# Mutants of a minibinder against a MaoC-like domain-containing protein

The target is a MaoC-like domain-containing protein from Gammaproteobacteria.

Target sequence: MMYYEDLELNQSKISEQTHEVTAEEIKEFAGQWDPVPFHLDEDIAKASPMGGLFASSLHTVAIGTRLGHSMINGEIAMLAGLGWDELRFPKPVMVGDVLRCKSEIVDKRVSNSKPDRGIVVTQMTVTNQNEEVVATYKFTNMVFRKPA

Starting binder sequence: MSLPENLRRQHAVADQGMPLIAALEAPGDTSEAIRRARELIDEVEARGEDNGYQRIFVEHLKKVIAEAEAR

Backbone model:
């Protein structure tokens, strides 16, 4: 179990696990959460300036979250996600892209109202197989402190 | 920028841009389509967002405008 005290400022990790994005998963995700033609219909997507089926930005963040969990040896004592900030999507995610995630702890502070936990801010960077950035965002979560 | 706001902006660019591409590629007078496409390009670029989805649409609009003007 990793606690607030185990998370060090400026510590960064890159996922050993990758995620290959398939046409089937793009359509399945978008059908539930972002149902626009460019994420659902390969012919419409091919005819668009994008030139092919591509993932929702929501999907890219979901993949980043999944890859973030793969970087943890055991569980983090996480209570809740508090928010996402500063989202950028410099390049689209296309069918066949292989994604990897880097995380860096950029801020941490003990909760003013709940001394048994702290707030941790993590800079997330998702890259494709060409090391091109497809998403960046800050994730803020609440993490329990070590029991006394 | 929030994730819902980011998606709304991406969708809006596509919704406005696709009919303009079609109008720019159609035979006949394209002058109104060119004017409206330039307005969309200006709006998107003024936002200064680091968004590859919107950038690809804008670059394609620029290409199609140039092709229409060359006819």
């Amino acid at each position: 179990m990793m606690y607030y005290e185990d998370l060090e400022l400026n510590q960064s990790k890159i996922s050993e696990q990758t995620h290959e994005v398939t046409a089937e998963e793009i359509k399945e995700f978008a059908g539930q959460w972002d149902p626009v033609p460019f994420h659902l219909d390969e012919d419409i997507a091919k005819a668009s300036p994008m030139g092919g089926l591509f993932a929702s930005s929501l999907h890219t963040v979901a993949i980043g979250t999944r890859l973030g969990h793969s970087m943890i040896n055991g569980e983090i004592a996480m209570l809740a996600g508090l928010g996402w900030d500063e989202l950028r999507f410099p390049k689209p995610v296309m069918v066949g892209d292989v994604l990897r995630c880097k995380s860096e702890i950029v801020d941490k502070r003990v909760s003013n109202s709940k001394p048994d936990r702290g707030i941790v801010v993590t800079q997330m960077t998702v890259t494709n197989q060409n090391e091109e950035v497809v998403a960046t965002y800050k994730f803020t979560n609440m993490v329990f402190r070590k029991p006394a | 920028m929030s994730l819902p706001e980011n998606l709304r902006r991406q969708h809006a660019v596509a919704d406005q841009g696709m009919p303009l591409i079609a109008a720019l590629e159609a035979p006949g007078d394209t002058s109104e389509a060119i004017r409206r496409a330039r307005e969309l390009i200006d709006e998107v670029e003024a936002r200064g967002e680091d968004n590859g989805y919107q950038r690809i649409f804008v670059e394609h609009l620029k290409k199609v405008i140039a092709e229409a003007e060359a006819r």

All structures and changes in binding are computational predictions, and none has been checked by experiment.

## R55L

Binder Arg55, in helix 3, hydrogen-bonds to the backbone of target Pro90. After R55L, the binder is predicted to hold the target more loosely than the starting design, which remains the incumbent. The mutant cannot be placed reliably on the target. A likely reason is that a leucine side chain cannot donate that hydrogen bond.

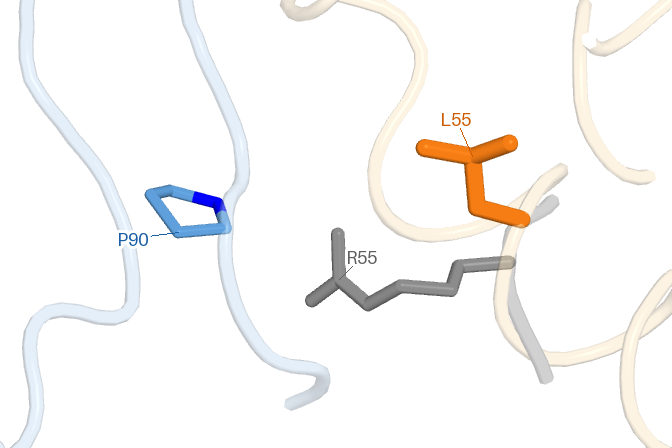
R55L overlaid on the incumbent's pose beside target Pro90, with the old side chain gray, the new one orange and the target blue. Each close-up shows one of several predicted models, with close polar atoms joined by dashes; the description keeps to bonds found in a majority of the models.

## N51D and E59K

Binder loop residue Asn51 grazes target Phe89 and Pro90, while Glu59 in helix 3 makes no lasting contact. With N51D and E59K, the modelled binder appears to bind less tightly, and the pair is dropped. Its position on the target is uncertain, and the effects of the two mutations cannot be separated.

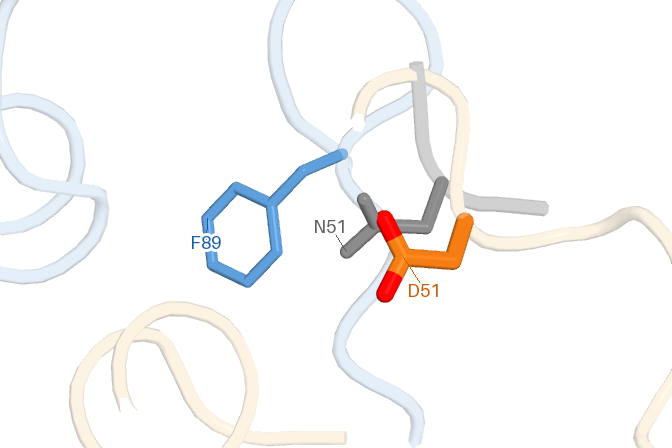
N51D overlaid on the incumbent's pose, with target Phe89.

## H11M

Binder His11, in helix 1, hydrogen-bonds to target Asp34 and rests against target Val36. Carrying H11M, the binder is impaired in predicted binding relative to the incumbent. No dependable complex emerges. Methionine may be too long and nonpolar for a site beside a carboxylate.

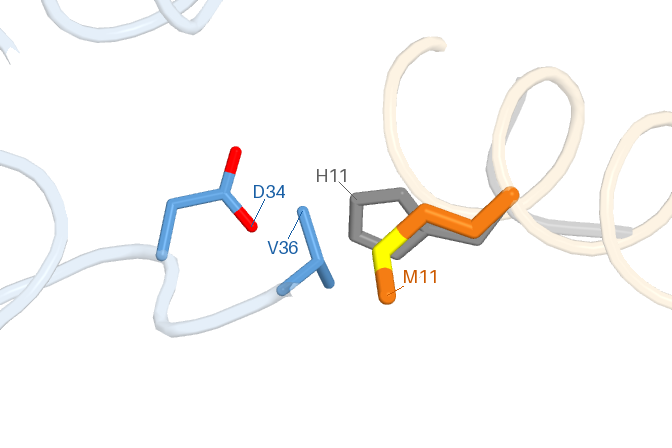
H11M overlaid on the incumbent's pose, with target Asp34 and Val36.

## R55P

This mutation replaces binder Arg55, the hydrogen-bond partner of target Pro90, with proline. If R55P is introduced, the computed verdict for binding is impairment. The binding mode is unresolved, but proline cannot supply the bond and may also distort helix 3.

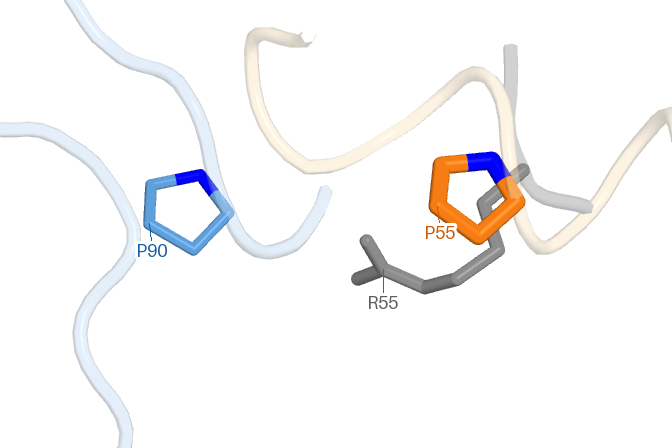
R55P overlaid on the incumbent's pose, with target Pro90.

## G52F

Binder Gly52, at the start of helix 3, forms main-chain hydrogen bonds with target Phe89 and Pro90. Once G52F is made, the binder is expected to bind more loosely. The mutant has no well-defined placement, plausibly because a phenyl ring keeps the two backbones apart.

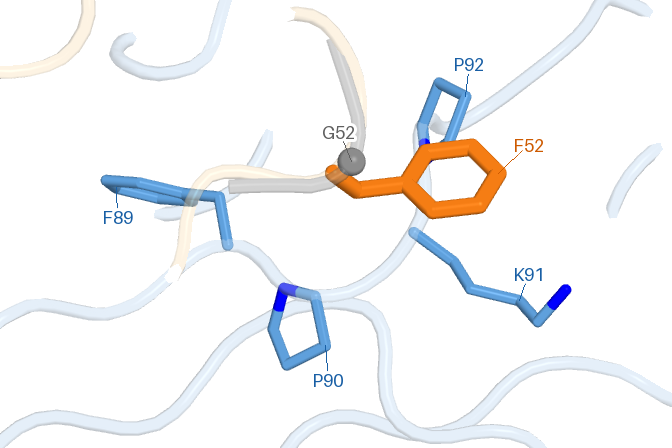
G52F overlaid on the incumbent's pose, with target Phe89, Pro90, Lys91 and Pro92.

## D50Y

Binder loop residue Asp50 shares a backbone hydrogen bond with target Phe89 and lies against target Pro90. After D50Y, the predicted hold on the target is looser than the incumbent's. The new contacts cannot be assigned, although the bulky ring may disturb the fit of the loop.

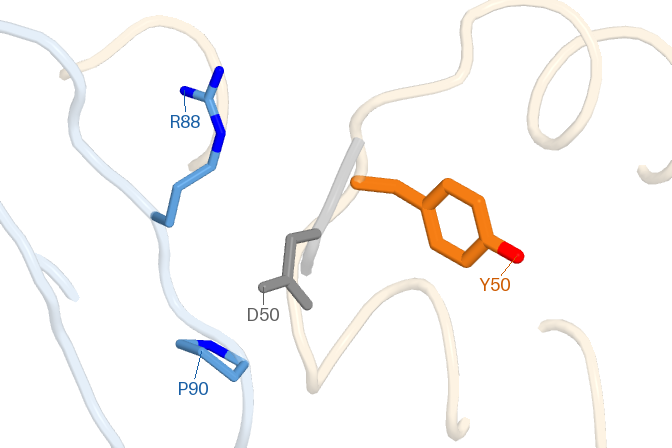
D50Y overlaid on the incumbent's pose, with target Arg88 and Pro90.

## R55Y

Tyrosine replaces binder Arg55, which reaches the backbone of target Pro90. With R55Y, the binder appears in the prediction to bind less tightly, so the starting design stays the incumbent. No trustworthy arrangement is found. Tyrosine can donate a hydrogen bond, but its rigid ring probably cannot reproduce arginine's geometry.

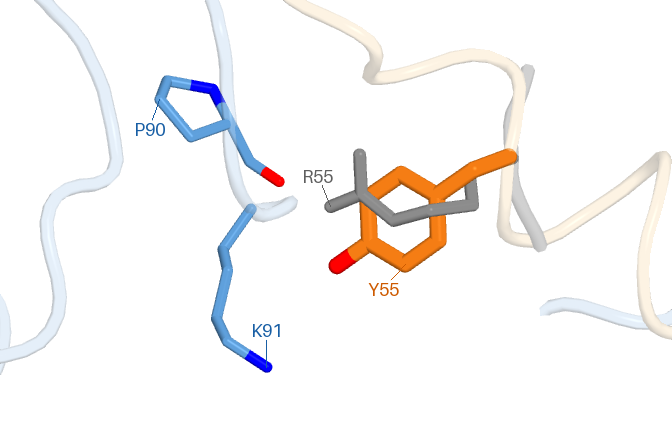
R55Y overlaid on the incumbent's pose, with target Pro90 and Lys91.

## Y53V

Binder Tyr53, in helix 3, contacts target Met50, Phe54, Phe89 and Pro92 and hydrogen-bonds to the backbone of target Ala55. Carrying Y53V, the binder is greatly improved in predicted binding and becomes the incumbent.

Valine retains only target Met50 and Phe54, and binder Gln10 loses its hydrogen bond to target Ser57, so the contacts alone do not explain the gain. One interpretation is that tyrosine crowds the site, whereas a compact hydrophobic group lets the helix settle.

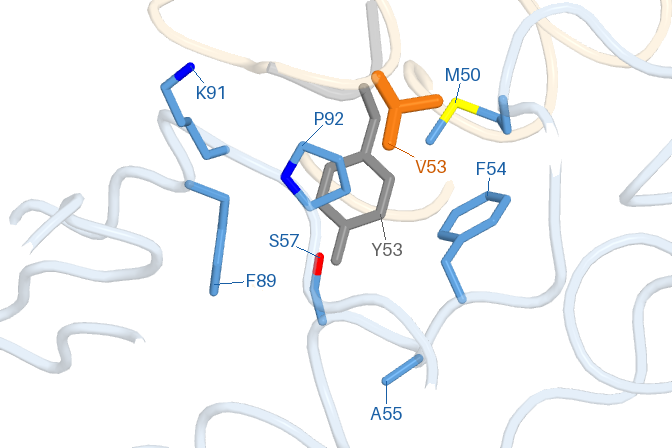
Y53V among target Met50, Phe54, Ala55, Phe89 and Pro92.

## H11N and N51D

In the starting complex, binder His11 engages target Asp34 and Val36, and binder Asn51 skims target Phe89 and Pro90. If H11N and N51D are introduced, the computed verdict is improvement, and both are carried forward.

Binder Asn11 lacks the bond to target Asp34 and only brushes Val36, while binder Asp51 keeps the same marginal contacts. Binder Met1 gains a backbone hydrogen bond with target Leu87, binder Asn6 bonds to target Ser57, and binder Leu7 shifts from target Leu58 to Ser57. A smaller polar residue at position 11 may let helix 1 reseat, but neither mutation can be credited alone.

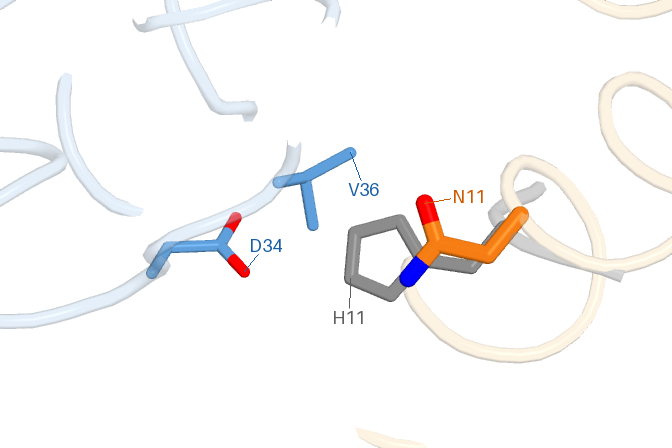
H11N beside target Asp34 and Val36.

## V53I

Binder Val53 sits against target Met50 and Phe54. Once V53I is made, the binder is predicted to bind more loosely, so valine stays. Isoleucine keeps both partners and binder Leu3 gains contact with target Leu87, but binder Asn6 loses its bond to target Ser57. As with tyrosine, the result suggests limited room at this position.

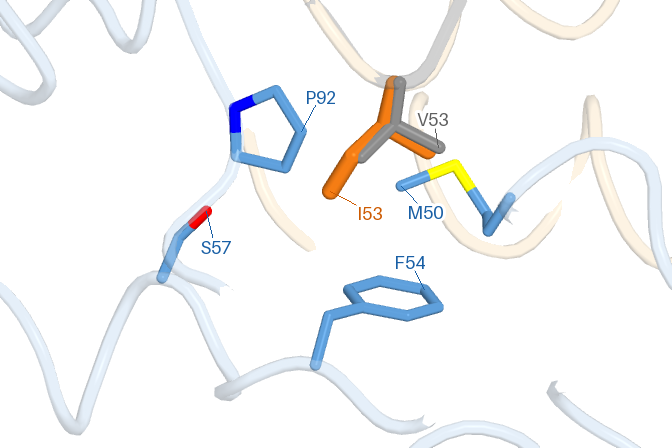
V53I among target Met50, Phe54, Ser57 and Pro92.

## Q10H

In the present incumbent, Gln10 of helix 1 again hydrogen-bonds to target Ser57. After Q10H, the binder is expected to hold the target far more loosely than the incumbent does. Histidine makes only glancing contact with the serine, probably because its shorter, stiffer side chain cannot align for the bond. New contacts from binder Leu7 to target Leu58, and between the backbones of binder Asp50 and target Phe89, apparently fail to compensate.

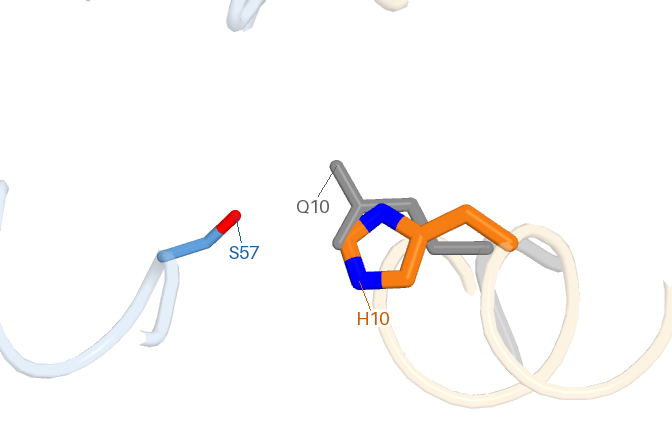
Q10H beside target Ser57.

## N11W

Binder Asn11 lies just within reach of target Val36. With N11W, the modelled binder appears to bind much less tightly, and asparagine is retained. The mutant finds no clear seat on the target, perhaps because the large indole wedges helix 1 away.

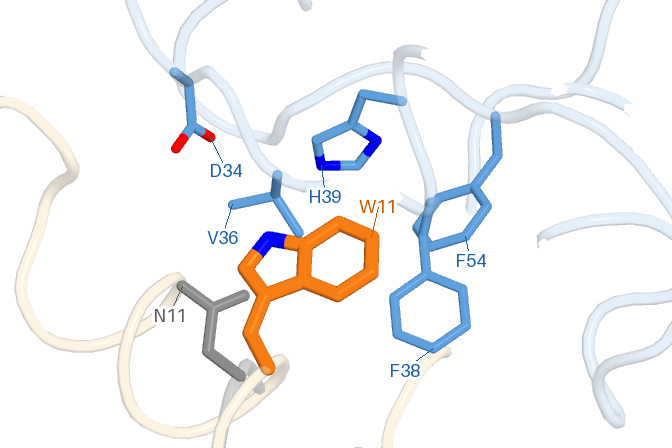
N11W overlaid on the incumbent's pose, with target Asp34, Val36, Phe38, His39 and Phe54.

## N6I

Binder Asn6, in helix 1, hydrogen-bonds to target Ser57 and leans on target Phe89. Carrying N6I, the binder is improved in computed binding and takes over as the incumbent.

Isoleucine packs against target Leu87 and Phe89, and binder Leu3 exchanges target Ser57 for Trp84. Covering these hydrophobic side chains probably outweighs the loss of both the asparagine's hydrogen bond and the backbone bond between binder Met1 and target Leu87.

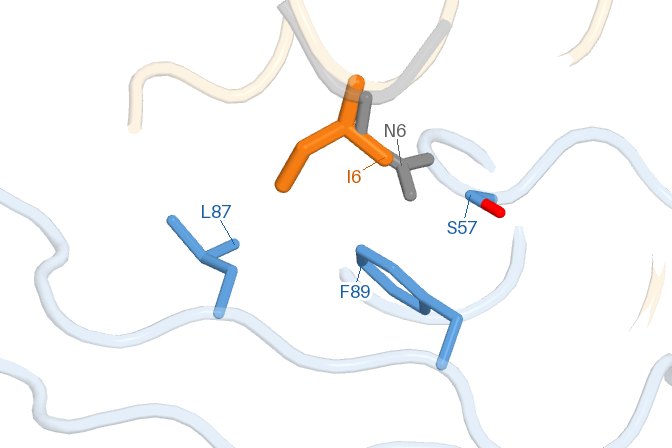
N6I beside target Ser57, Leu87 and Phe89.

## R55Y in the N6I background

Binder Arg55 still bonds to the backbone of target Pro90. If R55Y is introduced here, the predicted verdict is severe impairment, and arginine is kept. The complex is again poorly defined, which suggests that the intervening mutations have not removed the need for arginine's reach.

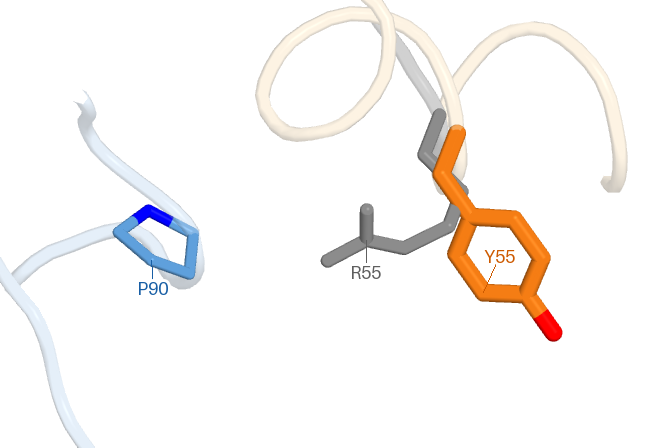
R55Y overlaid on the incumbent's pose, with target Pro90.

## Q10R

Binder Gln10 hydrogen-bonds to target Ser57. Once Q10R is made, the binder is computed to bind more loosely, so glutamine stays. Arginine preserves the bond, but binder Leu3 loses target Trp84, binder Phe57 loses target Met50, and binder Leu7 moves from target Ser57 to Leu58. Accommodating the longer, charged side chain may unsettle the surrounding packing.

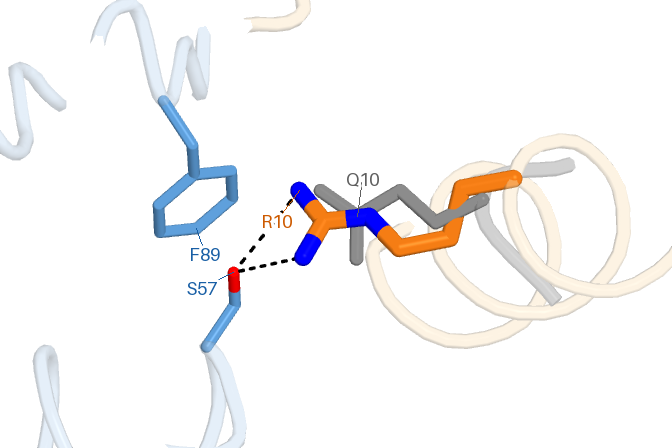
Q10R beside target Ser57 and Phe89.

## P4L

Binder Pro4, early in helix 1, has no persistent partner on the target. After P4L, the binder is predicted to hold on about as tightly as the incumbent, which is retained. Leucine also makes no stable contact, which probably explains the neutral result.

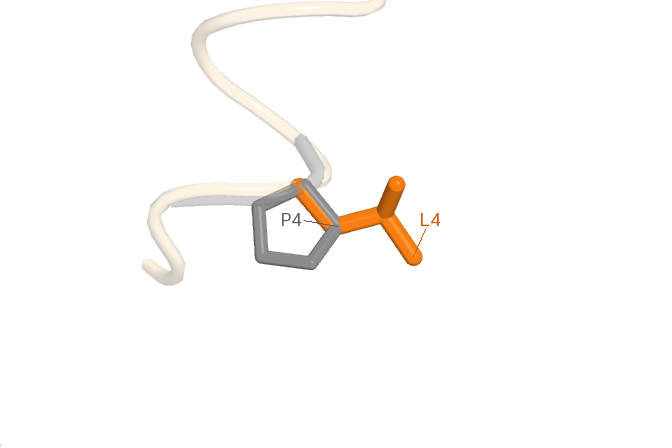
P4L, with no target residue near enough to be drawn.

## The design carrying N6I, H11N, N51D and Y53V

The best design of the series combines these four mutations. It is predicted to bind far better than the starting binder, through a confidently modelled interface.

Final binder sequence: MSLPEILRRQNAVADQGMPLIAALEAPGDTSEAIRRARELIDEVEARGEDDGVQRIFVEHLKKVIAEAEAR

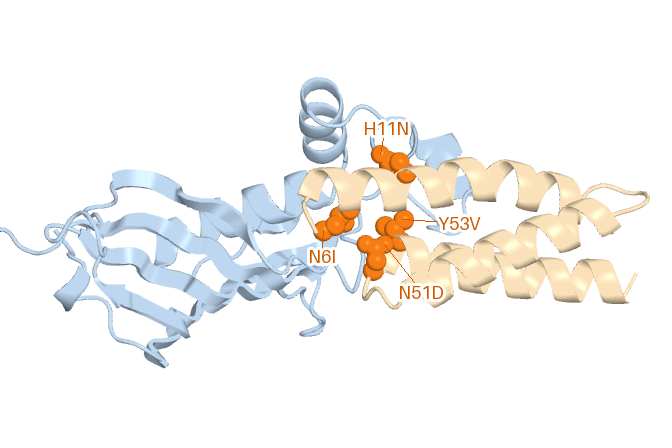
The whole final complex, with the target pale blue, the binder pale orange and the side chains that differ from the start as orange spheres.

In binder helix 1, the predictions favor hydrophobic residues at positions 3 and 6, where leucine and isoleucine together cover target Leu58, Trp84, Leu87 and Phe89. At position 10, glutamine suits target Ser57 better than histidine or arginine does. Position 11 appears to prefer a small polar residue to methionine or tryptophan, although asparagine is assessed only together with N51D.

In the binder's loop and helix 3, the predictions favor a close approach to target Phe89 and Pro90, with aspartate at position 50, glycine at 52 and arginine at 55. Position 53 is best filled by compact valine, against target Met50 and Phe54. Binder Ala14, Met18, Ile21, Ile56, Phe57 and His60 cover the largely nonpolar surface of target Phe38, Ser48, Pro49, Met50 and Pro92, but alternatives there are untested. The changes to avoid, on these predictions, are added bulk at binder positions 11, 50, 52 and 53, and replacement of the side chains that hydrogen-bond to target Ser57 and Pro90.